Student: The target is a helix-turn-helix type 11 domain-containing protein from Psychromonas, and the site mixes greasy side chains with acids and bases. How can a nanobody cover the former without stranding the charges away from water?

The target: MPISRTKTSFYRRLLLAHFIDNGINTVPKIMDEIDIPRRTAQDSIASLKDLDIVCSFKGALKDGEYIIESWGGISKGWVADNIDSMKSQLGY

The starting nanobody: QVQLVESGGGLVQPGRSLRLSCAASGYTFPGYRRAWYRQAPGKQRELVASINGVGTTKYADSVKGRFTISRDNGKNTVYLQMNSLKPEDTAVYYCNVRYSSYWGQGTQVTVSS

This is the structural model for those sequences.
Amino acid sequence: MPISRTKTSFYRRLLLAHFIDNGINTVPKIMDEIDIPRRTAQDSIASLKDLDIVCSFKGALKDGEYIIESWGGISKGWVADNIDSMKSQLGY
Amino acid sequence: QVQLVESGGGLVQPGRSLRLSCAASGYTFPGYRRAWYRQAPGKQRELVASINGVGTTKYADSVKGRFTISRDNGKNTVYLQMNSLKPEDTAVYYCNVRYSSYWGQGTQVTVSS
Repeated sequence: MPISRTKTSFYRRLLLAHFIDNGINTVPKIMDEIDIPRRTAQDSIASLKDLDIVCSFKGALKDGEYIIESWGGISKGWVADNIDSMKSQLGY
Repeated sequence: QVQLVESGGGLVQPGRSLRLSCAASGYTFPGYRRAWYRQAPGKQRELVASINGVGTTKYADSVKGRFTISRDNGKNTVYLQMNSLKPEDTAVYYCNVRYSSYWGQGTQVTVSS
């Protein structure tokens, strides 16, 4: 059952925010976790601000990590409770 | 908080098989990368096998063709089937989730005649 491009984009961003908040917090780790291209992971991280999710990069250059500073109005508990459904609908 | 419980280790003769299990509890994140590491006395912990969130597996060269990682997301459990065991496989085996610094207590595998 296909999902809209809007919903796909929304779910992917929530999934990556969830990953970052749970230790899968570098682009290589994210890419390895679900076999997605680097550009896709980078674009999804860069777009978290469009959801008012505050994500920062801490540390130097190649050994830094992302951190979720704020989930804004998004319930991280709801995301965690629904993470499997979101992965399935994304085809992951 | 994730809690990891390894089981299935033991003392076996060379050439025999063992199947390790690692159940995760405390909360459920099925489909995260799961991995098995091992550490022999005096050696660094090394990756043995991993399975990522979409089912892609990877193996250390020393175990390819002999070991198989698999998962049952419904039970939040990862397995390591270890065939054709050798004395150099003797180690404490640990499971891991999400590249985390969480480590269970491990399960001892001893391969000796």

Tutor: Compare each mutant with the best design so far, numbering each chain sequentially rather than by an antibody scheme. All structures and outcomes here are computed predictions, and real binding may differ.

Student: Quick check on P30G with Y99L: gain, loss, or wash?

Tutor: A predicted loss. Binder Tyr99 in CDR3 lies against target Lys29 and Asp32 and hydrogen bonds to the latter, which a leucine side chain cannot do. Glycine in place of Pro30 may also loosen CDR1. The mutant has no reliable pose, so both explanations are inferences.

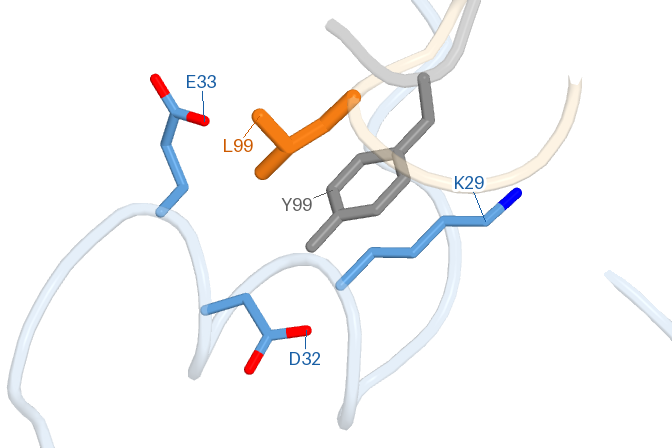
Y99L is shown near target Lys29, Asp32 and Glu33, with the old side chain gray, the new one orange and target residues blue. These views use one predicted model apiece and draw its polar contacts as dashes; the discussion ignores those that don't recur across predictions.

Student: Could T56N with K58R weaken the interaction?

Tutor: Yes, it is predicted to. In CDR2, Thr56 hydrogen bonds to target Asp35, and Lys58 forms a salt bridge with target Asp32. The swaps preserve polarity and charge but change reach and shape, which may be why no convincing complex emerges.

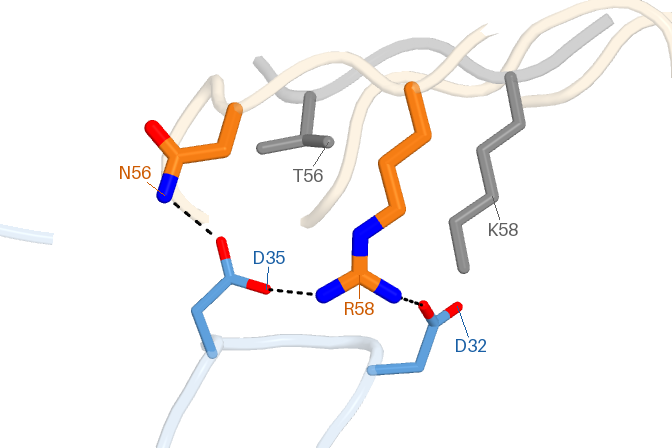
T56N and K58R are shown with target Asp32 and Asp35.

Student: How does predicted affinity change with G53W and Y99T?

Tutor: It rises, making this the best design so far. Binder Gly53 offers just a backbone hydrogen bond to target Glu33. Trp53 keeps it, adds backbone bonds to target Glu33 and Lys87, and nestles against Leu15, Phe19 and Ile34 there. Thr99 loses the tyrosine's contacts, so burying the large ring probably drives the gain, though neither swap appears alone.

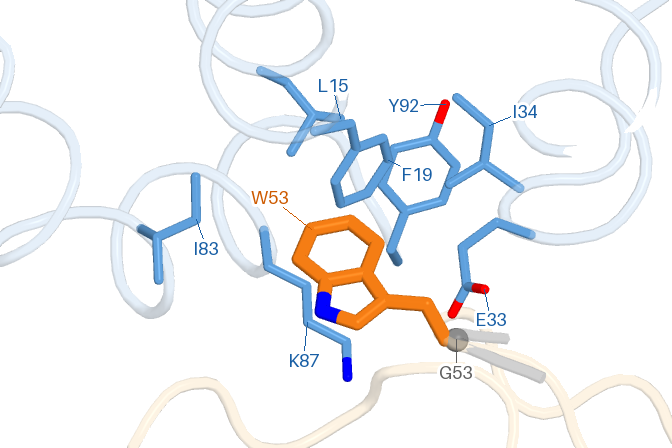
G53W is shown among target Leu15, Phe19, Glu33, Ile34 and Lys87.

Student: True or false: W53Y with T99S changes binding very little.

Tutor: False; predicted binding deteriorates sharply, with no dependable pose. Binder Thr99 has no stable contact to lose here, so suspicion falls on Trp53. Tyrosine is aromatic too, but its smaller ring and hydroxyl may suit that greasy patch poorly.

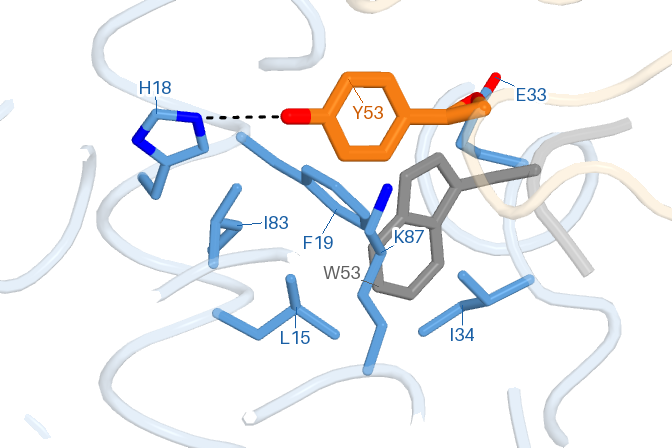
W53Y is shown with target Leu15, Phe19, Ile34 and Ile83.

Student: What verdict would you give W53K with V54R?

Tutor: Very unfavourable; predicted binding goes far down. Binder Trp53 covers the hydrophobic patch, while Val54 rests on target Ile34 and Tyr92. The mutant cannot be placed with confidence, plausibly because it brings positive charges to nonpolar surface near target Lys87.

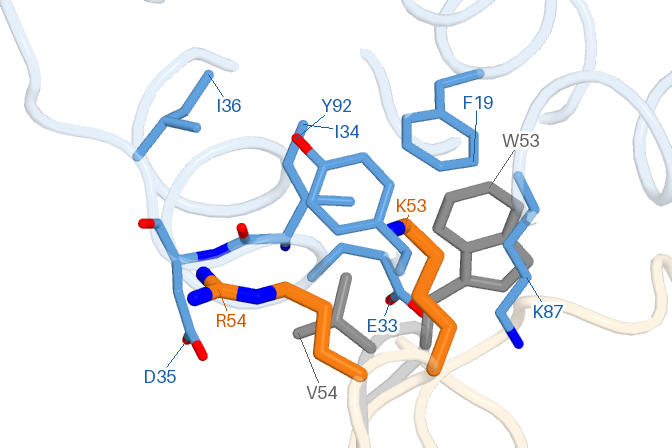
W53K and V54R are laid onto the earlier pose, near target Phe19, Ile34, Lys87 and Tyr92.

Student: Could F29L with P30R boost binding?

Tutor: No, it is expected to reduce it greatly. Phe29 in CDR1 leans on target His18 and Phe19, whereas binder Pro30 has no consistent partner. Losing the aromatic face or the proline's stiffness could matter, but no trustworthy pose shows which.

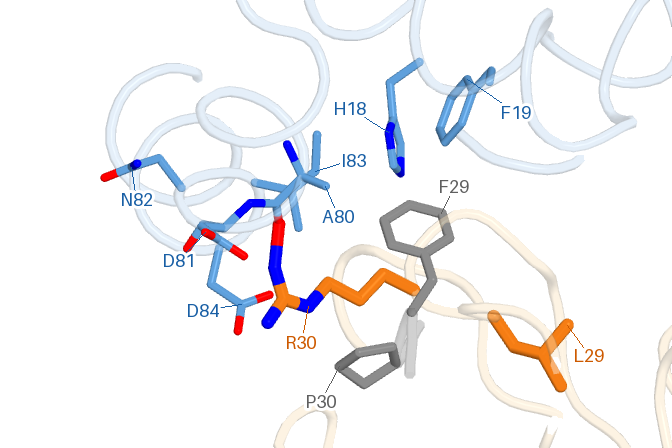
F29L and P30R are shown near target His18, Phe19 and Asp84.

Student: F29W with V54Y: gain, loss, or wash?

Tutor: A large predicted loss, leaving the binding mode uncertain. Both swaps enlarge binder residues that already touch the target, Phe29 at His18 and Phe19, and Val54 at Ile34 and Tyr92. One or both spots may lack room.

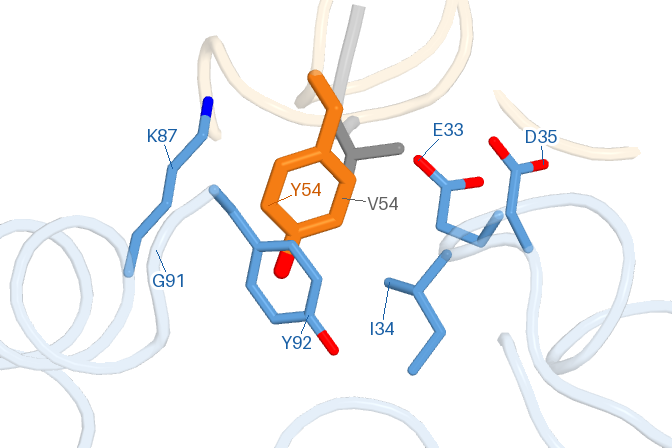
V54Y is laid onto the earlier pose, beside target Ile34, Asp35 and Tyr92.

Student: Could G31E with Y32W weaken the interaction?

Tutor: Yes, severely, in the prediction. In CDR1, Tyr32 contacts target Phe19 and Ile24 and bonds to the backbone of Asn22, while Gly31 grazes target Glu33. A new acid there could be repelled, and tryptophan could crowd its neighbours, though the mutant gives no clear pose to inspect.

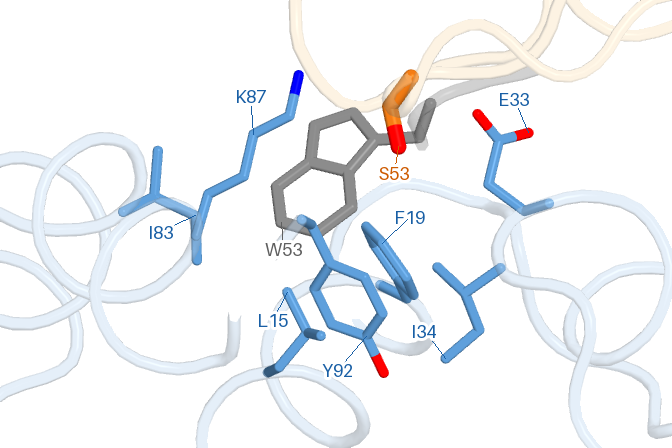
W53S is laid onto the earlier pose, near target Leu15, Phe19 and Ile34.

Student: And what of W53S with R98L?

Tutor: Predicted affinity falls steeply, again without a settled pose. Serine cannot span the patch that binder Trp53 covers. Arg98 in CDR3, which touches target Ile24, changes too, so this mutant cannot apportion the blame.

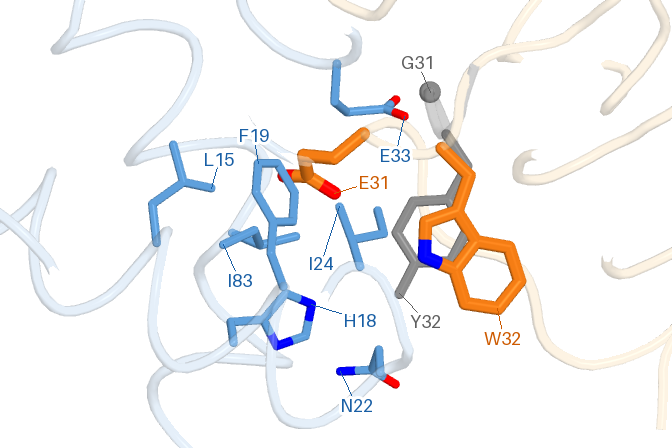
G31E and Y32W are laid onto the earlier pose, near target Phe19, Asn22, Ile24 and Glu33.

Student: True or false: W53G with S100D changes binding very little.

Tutor: False; predicted binding is far worse, with no reliable placement. Glycine gives up all the side-chain packing of binder Trp53. Ser100 in CDR3 has no lasting contact, although adding an acid could be unwelcome at a site with several of its own.

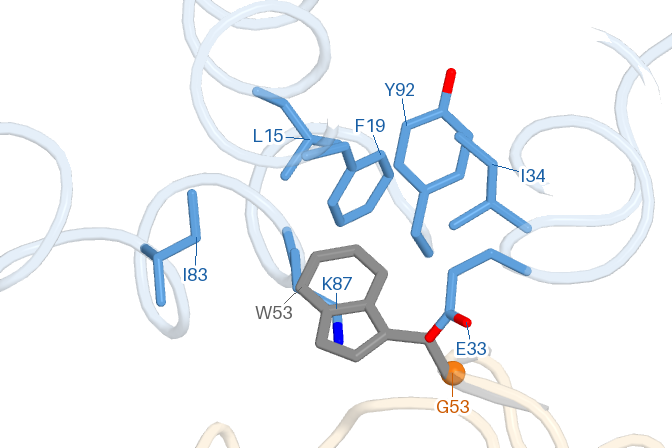
W53G is shown with target Leu15, Phe19, Ile34 and Lys87.

Student: What is your verdict on V54Q with T57I?

Tutor: Favourable; predicted binding goes up, and both swaps carry forward. Binder Gln54 keeps valine's contacts with target Ile34 and Tyr92, reaches Asp35, and adds hydrogen bonds to the target backbone at Glu33 and Asp35. Binder position 57 has no steady contact either way. That points to glutamine, although an indirect effect of Ile57 remains possible.

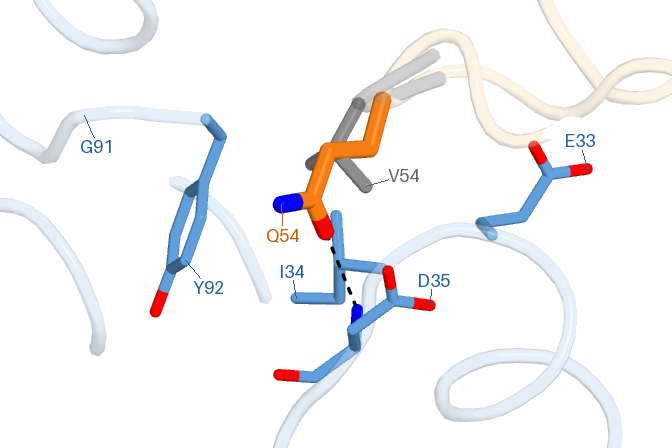
V54Q is shown with target Glu33, Ile34, Asp35 and Tyr92.

Student: Could Q54K with T56Y boost binding?

Tutor: No, it is predicted to reduce it. Binder Lys54 still touches target Ile34 and Tyr92, but loses the bond to the Asp35 backbone and forms no salt bridge in exchange. Binder Tyr56 only brushes Asp35, where threonine makes a hydrogen bond. Binder Asn52 gains a bond to that acid, apparently too little to compensate.

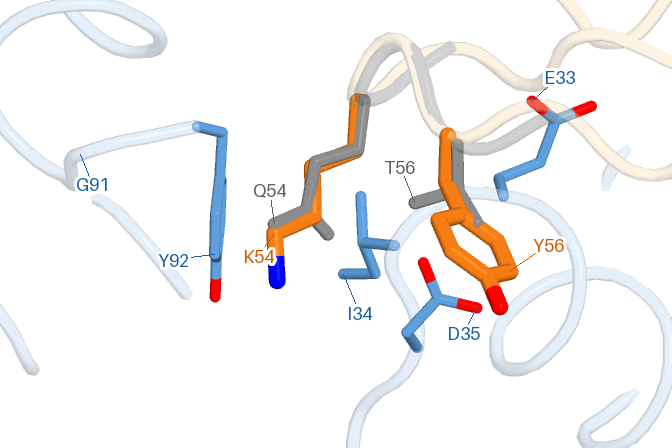
Q54K and T56Y are shown with target Ile34, Asp35 and Tyr92.

Student: Quick check on Y32S with R98L: gain, loss, or wash?

Tutor: A predicted gain, and the new best design so far. Binder Ser32 gives up tyrosine's packing on target Phe19 and Asn22, and Leu98 stays against target Ile24 while losing arginine's bond to the Asn22 backbone. However, binder Phe29 now settles onto target His18, Phe19 and Asn22. Trimming one side chain may let a neighbour fit better.

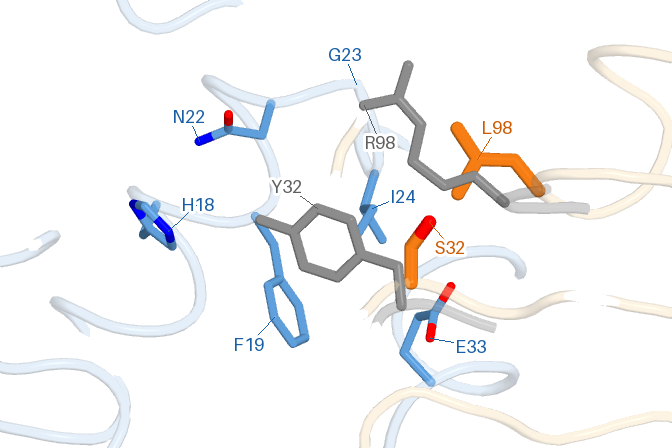
Y32S and R98L are shown with target Phe19, Asn22, Ile24 and Glu33.

Student: Could F29Y with Q54I weaken the interaction?

Tutor: Unlikely; it is predicted to strengthen it, so both swaps stay. Binder Tyr29 keeps the ring contacts and adds a hydrogen bond to target His18. Binder Ile54 loses glutamine's bond to the Asp35 backbone but fits against target Ile34, Asp35 and Tyr92, while binder Asn52 and Thr56 gain bonds to Asp35. Either swap, or both, could be responsible.

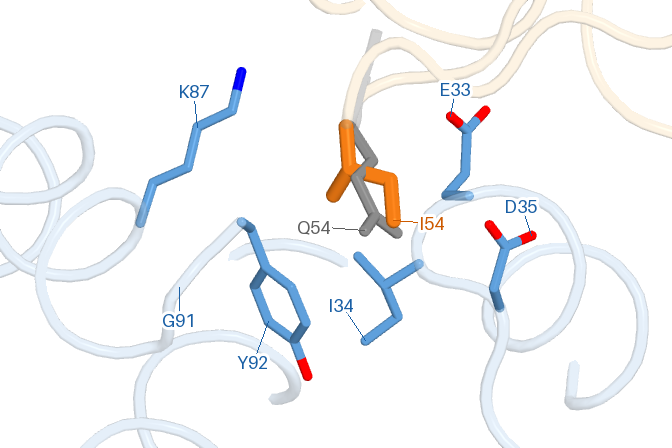
Q54I is shown with target Glu33, Ile34, Asp35 and Tyr92.

Student: What happens to predicted affinity with Y27S and R33K?

Tutor: It falls a long way, and the pose becomes uncertain. Tyr27 in CDR1 hydrogen bonds to target Asn22, probably beyond serine's reach. Binder Arg33 bonds to target Glu33 through its backbone, which lysine could also do, so the contacts explain little about that swap.

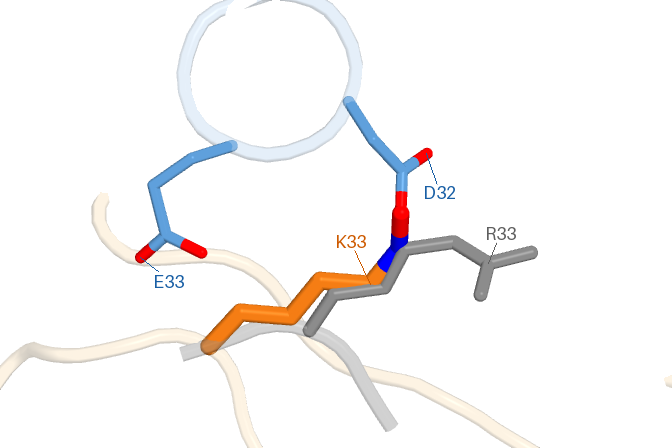
R33K is shown with target Asp32 and Glu33.

Student: True or false: Y27N with W53E makes little difference.

Tutor: False; modelled binding deteriorates badly, with no credible complex. Glutamate would put a charge where binder Trp53 meets hydrophobic surface, right beside target Glu33. Shortening binder Tyr27 may also cost the bond to target Asn22.

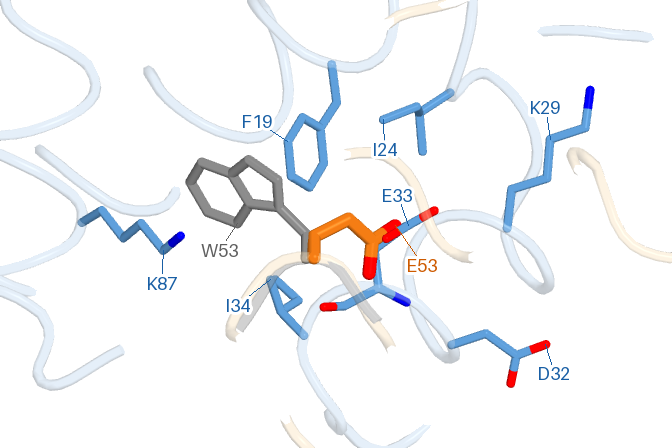
W53E is laid onto the earlier pose, near target Phe19, Glu33, Ile34 and Lys87.

Student: What verdict would you give R33S with L98Q?

Tutor: Strongly unfavourable; predicted binding drops a lot. Binder Ser33 keeps the backbone bond to target Glu33 and even adds a side-chain bond, while position 98 only skims the target before and after. But binder Thr99, which in the best design so far touches target Lys29 and bonds to Asp32, loses those contacts. The damage may therefore be indirect, through the positioning of CDR3.

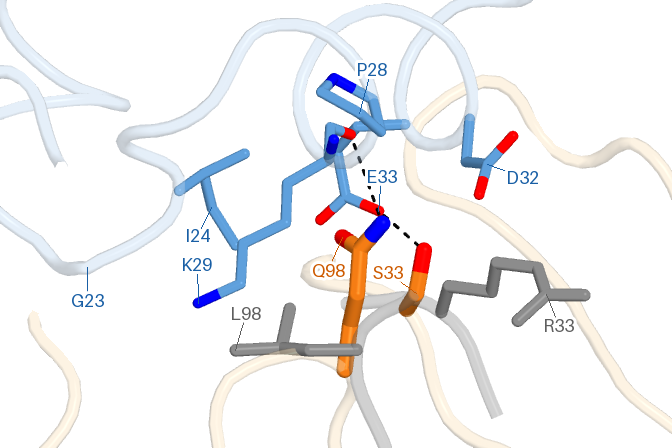
R33S and L98Q are shown with target Ile24, Lys29, Asp32 and Glu33.

Student: Could Y29G with I54A boost binding?

Tutor: No, a large reduction is predicted. Binder Gly29 loses the ring's hold around target His18 and Phe19, and Ala54 keeps no steady contact. The nanobody shifts, and CDR3 loses contacts with target Lys29 and Asp32, suggesting that the removed side chains help seat the whole binder.

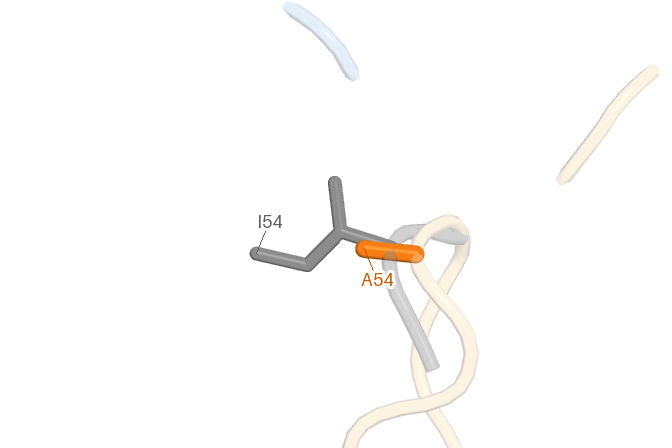
I54A is shown with the old binder laid onto the new pose and no target residue close enough to draw.

Student: Which design comes out best overall?

Tutor: The one carrying F29Y, Y32S, G53W, V54I, T57I, R98L and Y99T. It is predicted to bind far better than the start, with a confidently modelled interface.

Its sequence: QVQLVESGGGLVQPGRSLRLSCAASGYTYPGSRRAWYRQAPGKQRELVASINWIGTIKYADSVKGRFTISRDNGKNTVYLQMNSLKPEDTAVYYCNVLTSSYWGQGTQVTVSS

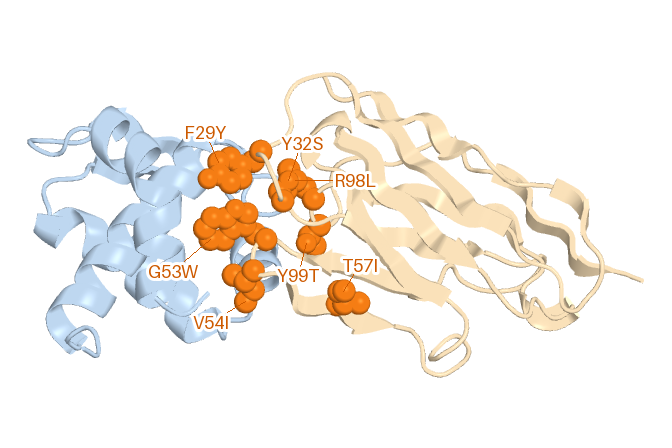
The final complex is shown with the target pale blue, the binder pale orange and side chains that differ from the start as orange spheres.

Student: So what does this target want from a binder?

Tutor: The predictions favor hydrophobic packing edged with hydrogen bonds. In CDR2, that means tryptophan at 53, against target Leu15, Phe19, Ile34 and Ile83, and a medium-sized, uncharged residue such as isoleucine at 54. Both bond through their backbones to target Glu33, while the binder's small polar Asn52 and Thr56 engage target Asp35.

In CDR1, they favor Tyr29 against target His18 and Phe19, a small neighbour at 32, and Tyr27 reaching target Asn22. In CDR3, Thr99 and Ser101 supply hydroxyls for target Asp32 and Lys29.

Because the swaps come in pairs, individual warnings are tentative. Still, the predictions argue against smaller or charged residues at binder position 53, positive charge or extremes of size at 54, a bulky ring at 56, losing the ring at 29, and replacing Arg33.